Sequence edits to a minibinder against a flavodoxin domain-containing protein

The target was a flavodoxin domain-containing protein from Cytophagia.

Target sequence: MKTLIAYCSRHGSAEKIAHLLYLEIEHGPVRLLDLSHESFPENLQGYDQVIIGGSIHFGQIQSSVKKFCNHFSPELMNKRLGLFMCYMMEDKAQEEFENAFPEDLRNHADALGYFGGELLIDKMNFLEKFIVKKLMQENEPIFNLDEVEVDSFINKMNL

Starting minibinder: SEREIQRRFLNAFLEFLVRSFNATSDPRTREAIRRFARELLKIAIRRSLEPDPEIYRAVFEILP

Computed backbone of the complex, before any changes:
């Protein structure tokens, strides 16, 4: 089984998920495709499985993720498909997922991953922001991975 | 600071694995090191205990 993991990441969370999924797949070749820095492949021939993900910023997934899905939509309908997003503490995760990925792909996908895990600094008061910024002086965003959601996604994709 | 101690051990152990990989030409030893590094990185990512960026990159360079 050959897998493509196509992702776009602004603050590292989608990249961490993509890397974790790469490390979980022990059998068959896996290609990581960073949509921020790499051009689209000519086609998806040879891939049996495709995983696509990104992060939500201001209610929207990155445009490169949307472009990738739209560009390859017919081919993706013939693949094992996983779709994921990383969101902040917003109760609109379902709406944001539906805005991020076309309905036909969402209905076809074998797994849909809603990976909230970053603490939403913007919802903290001033004192909380100050404390967190002192902790983050090591230049790491706060990221709390929801292992239950990740394990569910892995199981549904049979990785 | 238990988390900080864990992160320091993670960095030191991963760095040791990369150096050990580069110091041997034995394919079986190299594959064993890759397997340990893979499992340790999975654990670290799941616990949000990410190694220093340079060490993280170096580990990915020895993976297939």

All structures and changes in binding described here were computed, and none was checked by experiment.

1. The first round tested Ile45→Asp in the binder's second helix, where isoleucine rested against target Leu20. Predicted affinity fell sharply relative to the parent sequence, the best design so far. No reliable binding pose emerged, probably because a short, charged side chain is a poor partner for leucine.

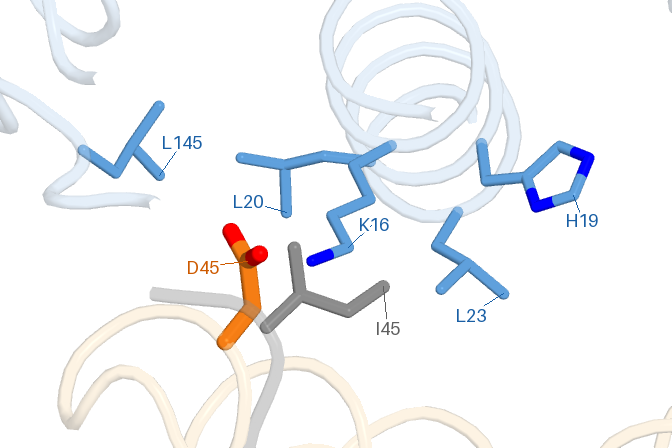
Ile45→Asp (old side chain gray, new one orange) is laid onto the parent's pose beside target Lys16, His19, Leu20 and Leu23 (blue). In every panel, a dashed line is a polar contact in that particular model; the discussion ignores those that don't recur across predictions.

2. Arg46→Gln altered a residue of the same helix that touched target Leu20 and Leu145 and formed salt bridges with Glu24, Glu147 and Asp151. The modelled complex appeared far less stable than the parent's. The variant could not be placed with confidence, and neutral glutamine presumably could not replace a positive charge among three acids.

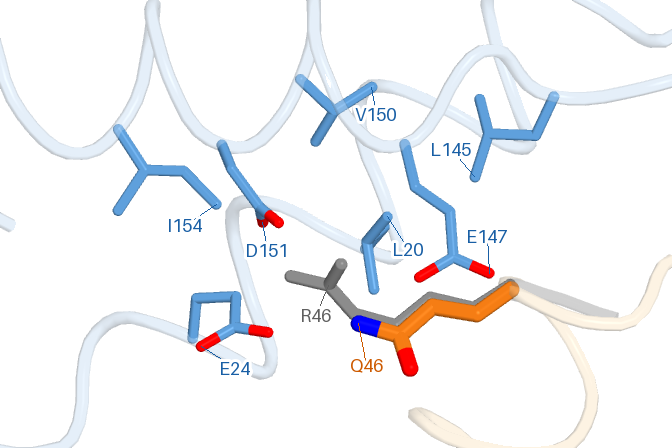
Arg46→Gln is overlaid on the parent's pose near target Glu24, Glu147 and Asp151.

3. Arg46→Ser changed the same arginine, with its three salt bridges and two leucine contacts. I read the prediction as a large loss for binding. The pose was again uncertain. Serine lacks both the charge and the long aliphatic stem that seemed to suit this part of the target.

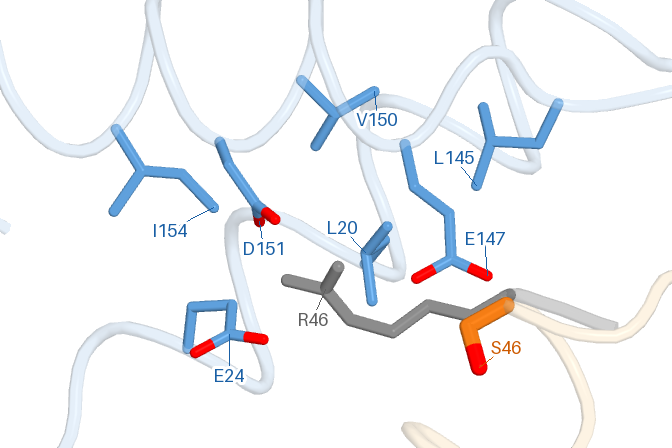
Arg46→Ser is overlaid on the parent's pose near target Leu20, Glu24, Glu147 and Asp151.

4. Phe60→Met replaced a ring in the binder's third helix that lay against target His19 and Tyr22. Computed affinity dropped steeply. No dependable pose was found, suggesting that a flexible hydrophobic chain could not stand in for a flat ring beside these aromatic residues.

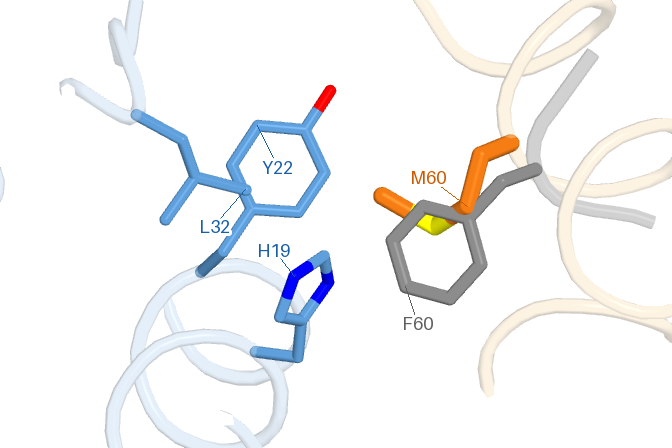
Phe60→Met is shown with target His19, Tyr22 and Leu32.

5. Leu41→Phe enlarged a second-helix residue in contact with target Leu23. The predicted complex appeared less stable than the parent's. Its arrangement was uncertain, so the cause could only be inferred: the rigid ring may have fitted poorly in a space suited to leucine.

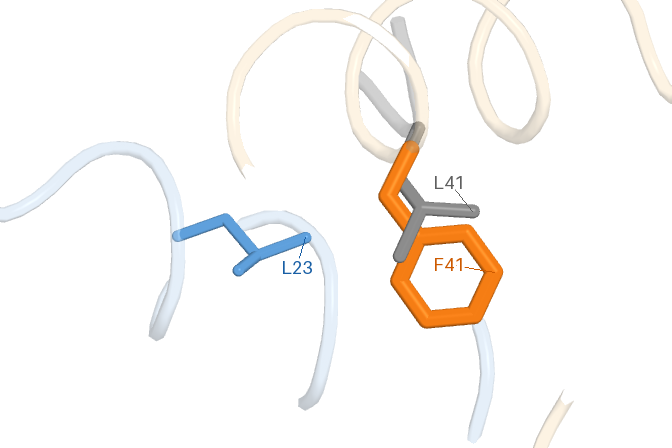
Leu41→Phe is shown with target Leu23.

6. Lys42→Leu concerned a second-helix lysine that lay along target Leu20, Leu23 and Glu24 and paired its charge with Glu24 and Glu26. The edit was predicted to be a major loss for binding. The model settled on no trustworthy pose. Leucine kept the hydrocarbon character of the lysine stem but probably left the glutamates without a countercharge.

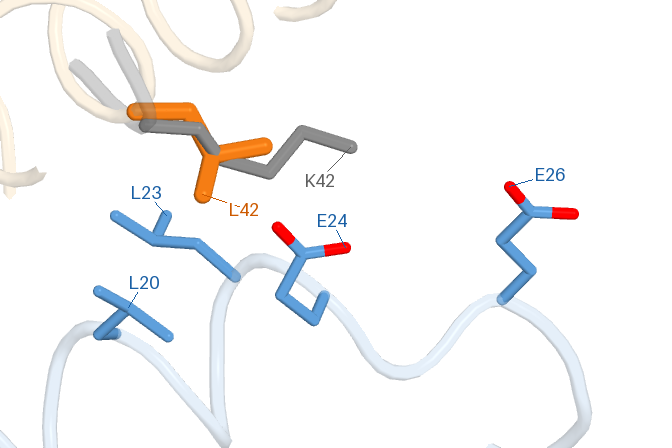
Lys42→Leu is shown with target Leu20, Leu23, Glu24 and Glu26.

7. Ser48→Trp modified the loop after the second helix, where serine hydrogen-bonded to the backbone of target Phe143. Predicted affinity rose, and the variant became the parent sequence. Tryptophan contacted target Ser13, Lys16, Phe143 and Leu145, while binder Ile45 gained a contact with Lys16. The surface buried by the indole ring apparently outweighed the lost hydrogen bond.

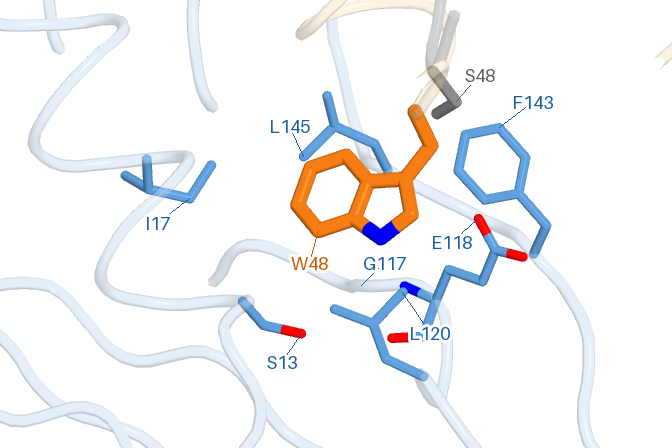
Ser48→Trp is shown with target residues including Ser13, Phe143 and Leu145.

8. Phe60→Lys returned to the ring that sat against target His19 and Tyr22. The computed complex appeared much less stable than that of the new parent. No convincing pose was obtained. Like methionine, lysine offered no aromatic face, and burying its charge may have added a further cost.

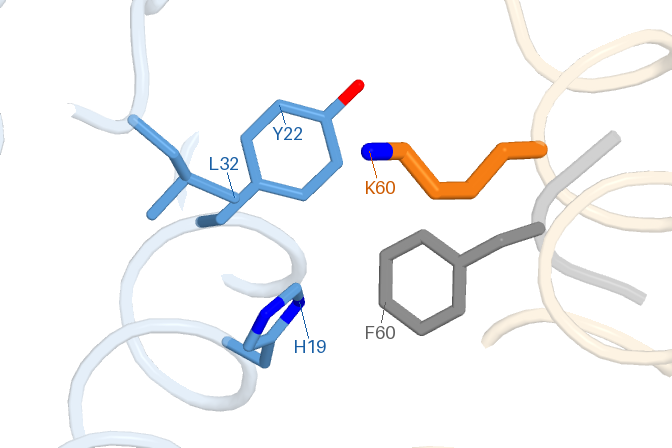
Phe60→Lys is shown with target His19, Tyr22 and Leu32.

9. Leu63→Trp lay in the binder's C-terminal loop, where leucine only grazed target Leu23. I took the computed result as a loss for binding. Tryptophan reached target Tyr22 and Leu23, binder Phe60 also met Leu23, and binder Trp48 gained a hydrogen bond to target Glu118. Binder Ile45, however, lost a contact it had with target His19 in this parent. These mostly added contacts did not readily explain the decline.

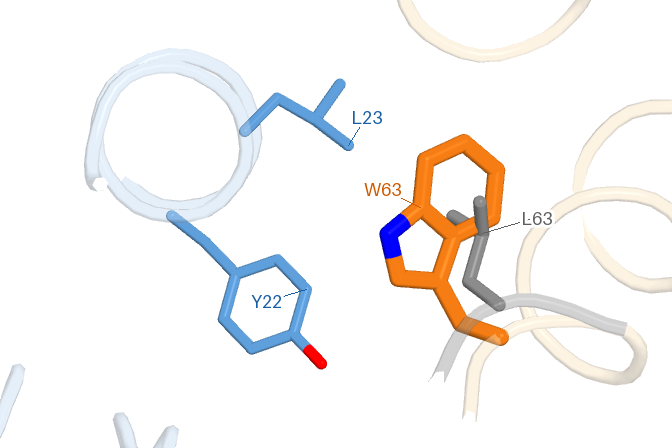
Leu63→Trp is shown with target Tyr22 and Leu23.

10. Tyr56→Phe removed the hydroxyl from a third-helix residue that both touched target His19 and hydrogen-bonded to it. Modelled affinity fell. The ring stayed against His19, but the hydrogen bond disappeared, as did the contact of binder Phe60 with that histidine. The hydroxyl may have helped hold this helix in position.

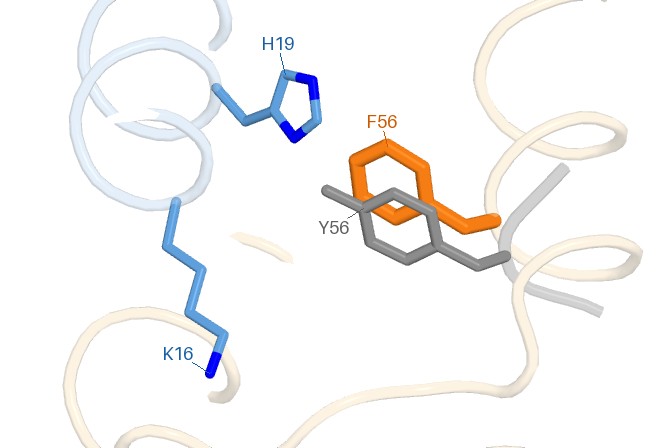
Tyr56→Phe is shown with target Lys16 and His19.

11. Val59→Ala shortened a third-helix residue with no persistent target contact. The predicted complex appeared more stable than the parent's, and the edit was carried forward alongside Trp48. Alanine made no steady contact either, but binder Phe60 now reached target Leu23, and binder Lys42 recovered its salt bridge with target Glu26. The effect was presumably indirect, since alanine favors helices and its smaller size may have let the neighbors settle.

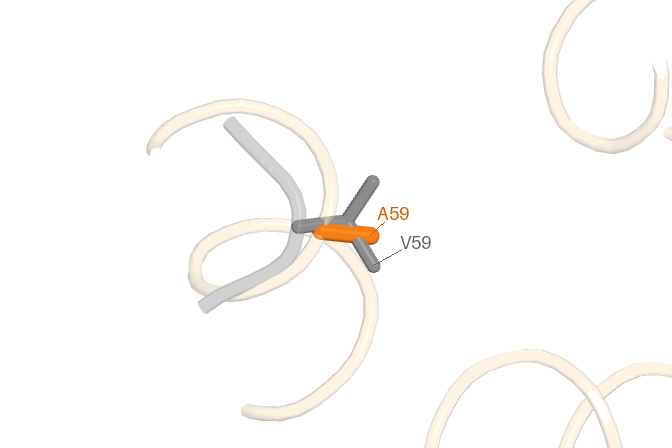
Val59→Ala is shown, with no target residue near enough to be drawn.

12. Phe60→Leu exchanged a ring that by now contacted target His19, Tyr22 and Leu23. The prediction amounted to a loss for binding. Leucine only brushed His19. Farther away, binder Arg3 lost a salt bridge with target Glu140, and binder Trp48 lost contact with target Phe143. Together with methionine and lysine, this pointed to a need for a broad aromatic side chain.

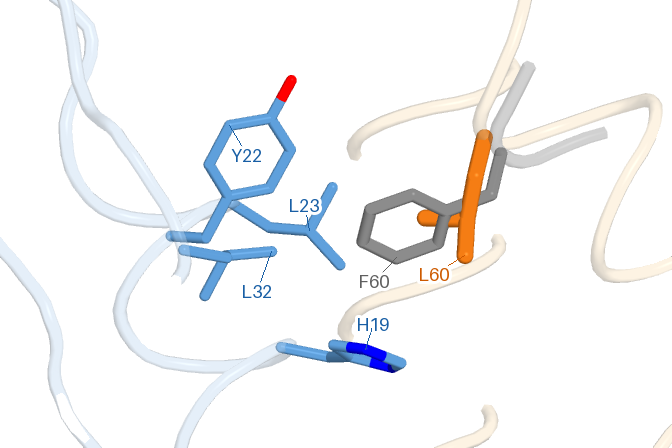
Phe60→Leu is shown with target His19, Tyr22, Leu23 and Leu32.

13. Tyr56→Gln replaced the tyrosine that met target His19 through both its ring and its hydroxyl. Predicted affinity decreased. Glutamine kept no lasting contact with the target, which suggested that hydrogen-bonding ability was of little use without the reach and surface of the ring.

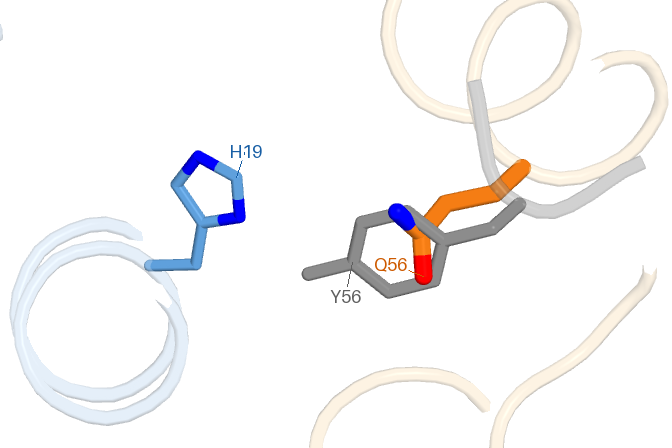
Tyr56→Gln is shown with target His19.

14. Tyr56→Phe was tested again, now in the parent carrying Ala59, where tyrosine still touched and hydrogen-bonded to target His19. The modelled complex appeared less stable than the parent's. The ring contact survived without the hydrogen bond, and binder Lys42 lost its pairing with target Glu26. The hydroxyl thus seemed to matter in both backgrounds.

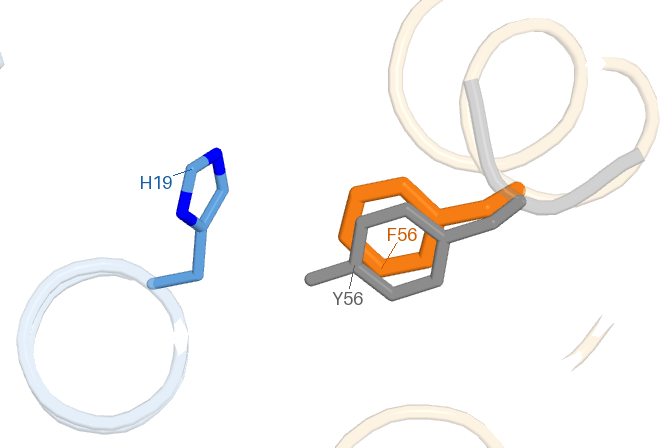
Tyr56→Phe, in the Ala59 background, is shown with target His19.

15. Ile45→Glu altered an isoleucine that now lay against target Lys16, His19 and Leu20. I read the prediction as a severe loss for binding. No reliable pose resulted. Although glutamate could in principle pair with Lys16, this site probably tolerated a buried acid no better than it had with aspartate.

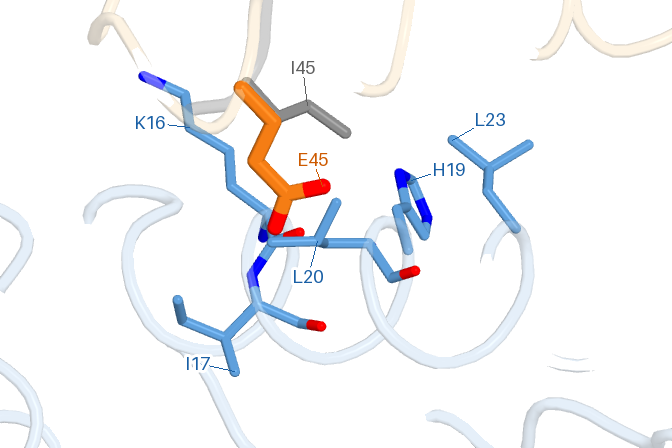
Ile45→Glu is overlaid on the parent's pose near target Lys16, His19 and Leu20.

16. Ile45→Tyr placed an aromatic ring at the same position, facing target Lys16, His19 and Leu20. Computed affinity fell sharply. Tyrosine kept all three contacts and added Leu23, and binder Glu50 gained a salt bridge with target Lys123. However, binder Arg3 and Arg46 lost their salt bridges with target Glu140 and Glu147, respectively, and binder Trp48 left target Phe143. The bulky ring probably shifted the binder, implying that this site called for a compact hydrophobic residue.

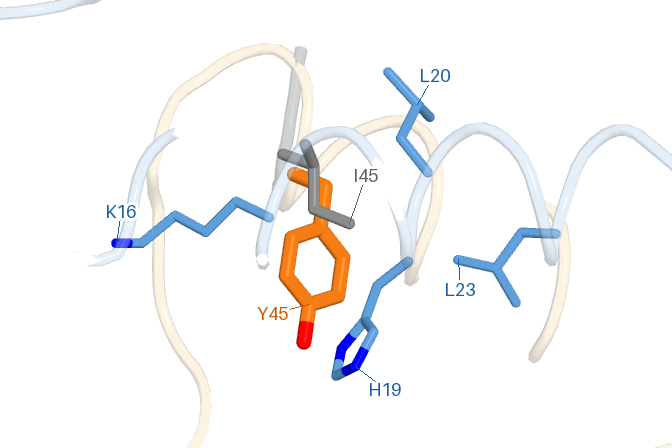
Ile45→Tyr is shown with target Lys16, His19, Leu20 and Leu23.

17. Lys42→Phe replaced the lysine that touched target Leu20 and Leu23 and formed salt bridges with Glu24 and Glu26. The predicted complex appeared far less stable than the parent's. The binder could not be positioned with confidence. As with leucine, hydrophobic bulk seemed unable to make up for the missing positive charge.

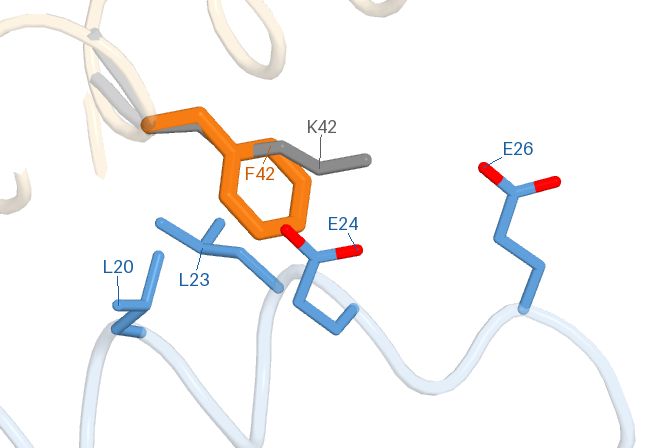
Lys42→Phe is overlaid on the parent's pose near target Leu20, Leu23, Glu24 and Glu26.

18. Leu63→Trp was revisited in the parent carrying Ala59, where leucine still made only marginal contact with target Leu23. The edit was a predicted gain for binding and joined the parent sequence. Tryptophan again lay against target Tyr22 and Leu23. Binder Arg38 took over the salt bridge with target Glu26 from Lys42, and binder Glu39 no longer sat near the like charge of Glu26. Only Val59→Ala distinguished this variant from that of round 9, so the smaller residue may have made room for the indole.

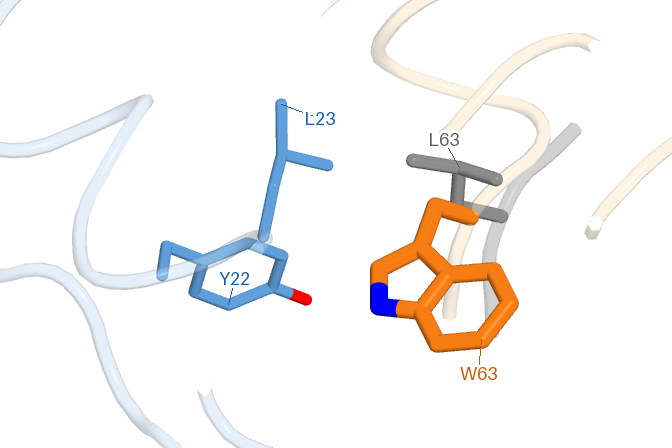
Leu63→Trp, in the Ala59 background, is shown with target Tyr22 and Leu23.

19. Arg46→Met changed the arginine that touched target Leu20 and Glu147 and formed salt bridges with Glu24, Glu147 and Asp151. Predicted affinity declined. Methionine kept the contacts with Leu20 and Glu147 and added Val150, but formed no salt bridges. Binder Trp48 gained packing and a hydrogen bond with target Glu118, while binder Glu50 came unfavorably close to that acid. As with glutamine and serine, the lost charge was the likeliest cause.

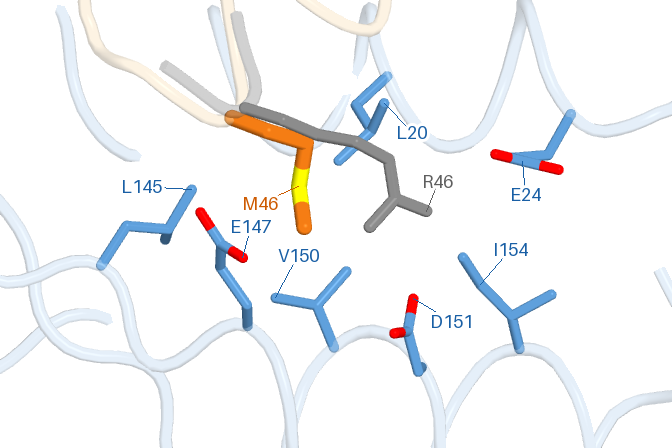
Arg46→Met is shown with target Leu20, Glu24, Glu147, Val150 and Asp151.

The best design overall was that of round 18, carrying Ser48→Trp/Val59→Ala/Leu63→Trp. It was predicted to bind far better than the starting minibinder, and its interface was modelled with confidence.

Final minibinder: SEREIQRRFLNAFLEFLVRSFNATSDPRTREAIRRFARELLKIAIRRWLEPDPEIYRAAFEIWP

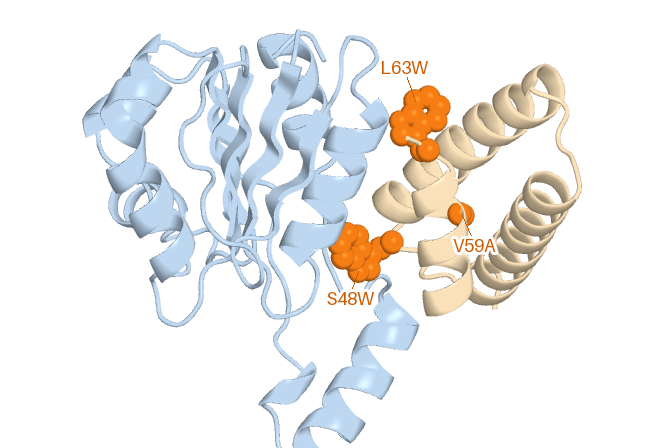
The final complex is shown with the target in pale blue, the binder in pale orange and the side chains that differ from the start as orange spheres.

The predictions favored a binder that covered the target helix from Lys16 to Leu23 with close-fitting hydrophobic side chains and met the neighboring acids with positive charge. In the binder's second helix, this meant compact aliphatic residues at Leu41 and Ile45, and long basic residues at Lys42, facing target Glu24, and Arg46, facing target Glu24, Glu147 and Asp151. Binder Arg38, which was never varied, paired with target Glu26 and hydrogen-bonded to the backbone of Leu23.

Aromatic residues were favored around this core. Binder Trp48 covered target Ser13, Lys16 and Phe143, Tyr56 offered both ring and hydroxyl to His19, and Phe60 spanned His19, Tyr22, Leu23 and Leu32. Binder Trp63 covered target Tyr22 and Leu23, next to a hydrogen bond from the backbone of binder Pro64 to Tyr22, but it helped only once position 59 was alanine. The predictions argued against acids at binder position 45, aromatic rings at 41 or 45, neutral residues at 42 or 46, loss of the ring at 56 or 60, and removal of the Tyr56 hydroxyl.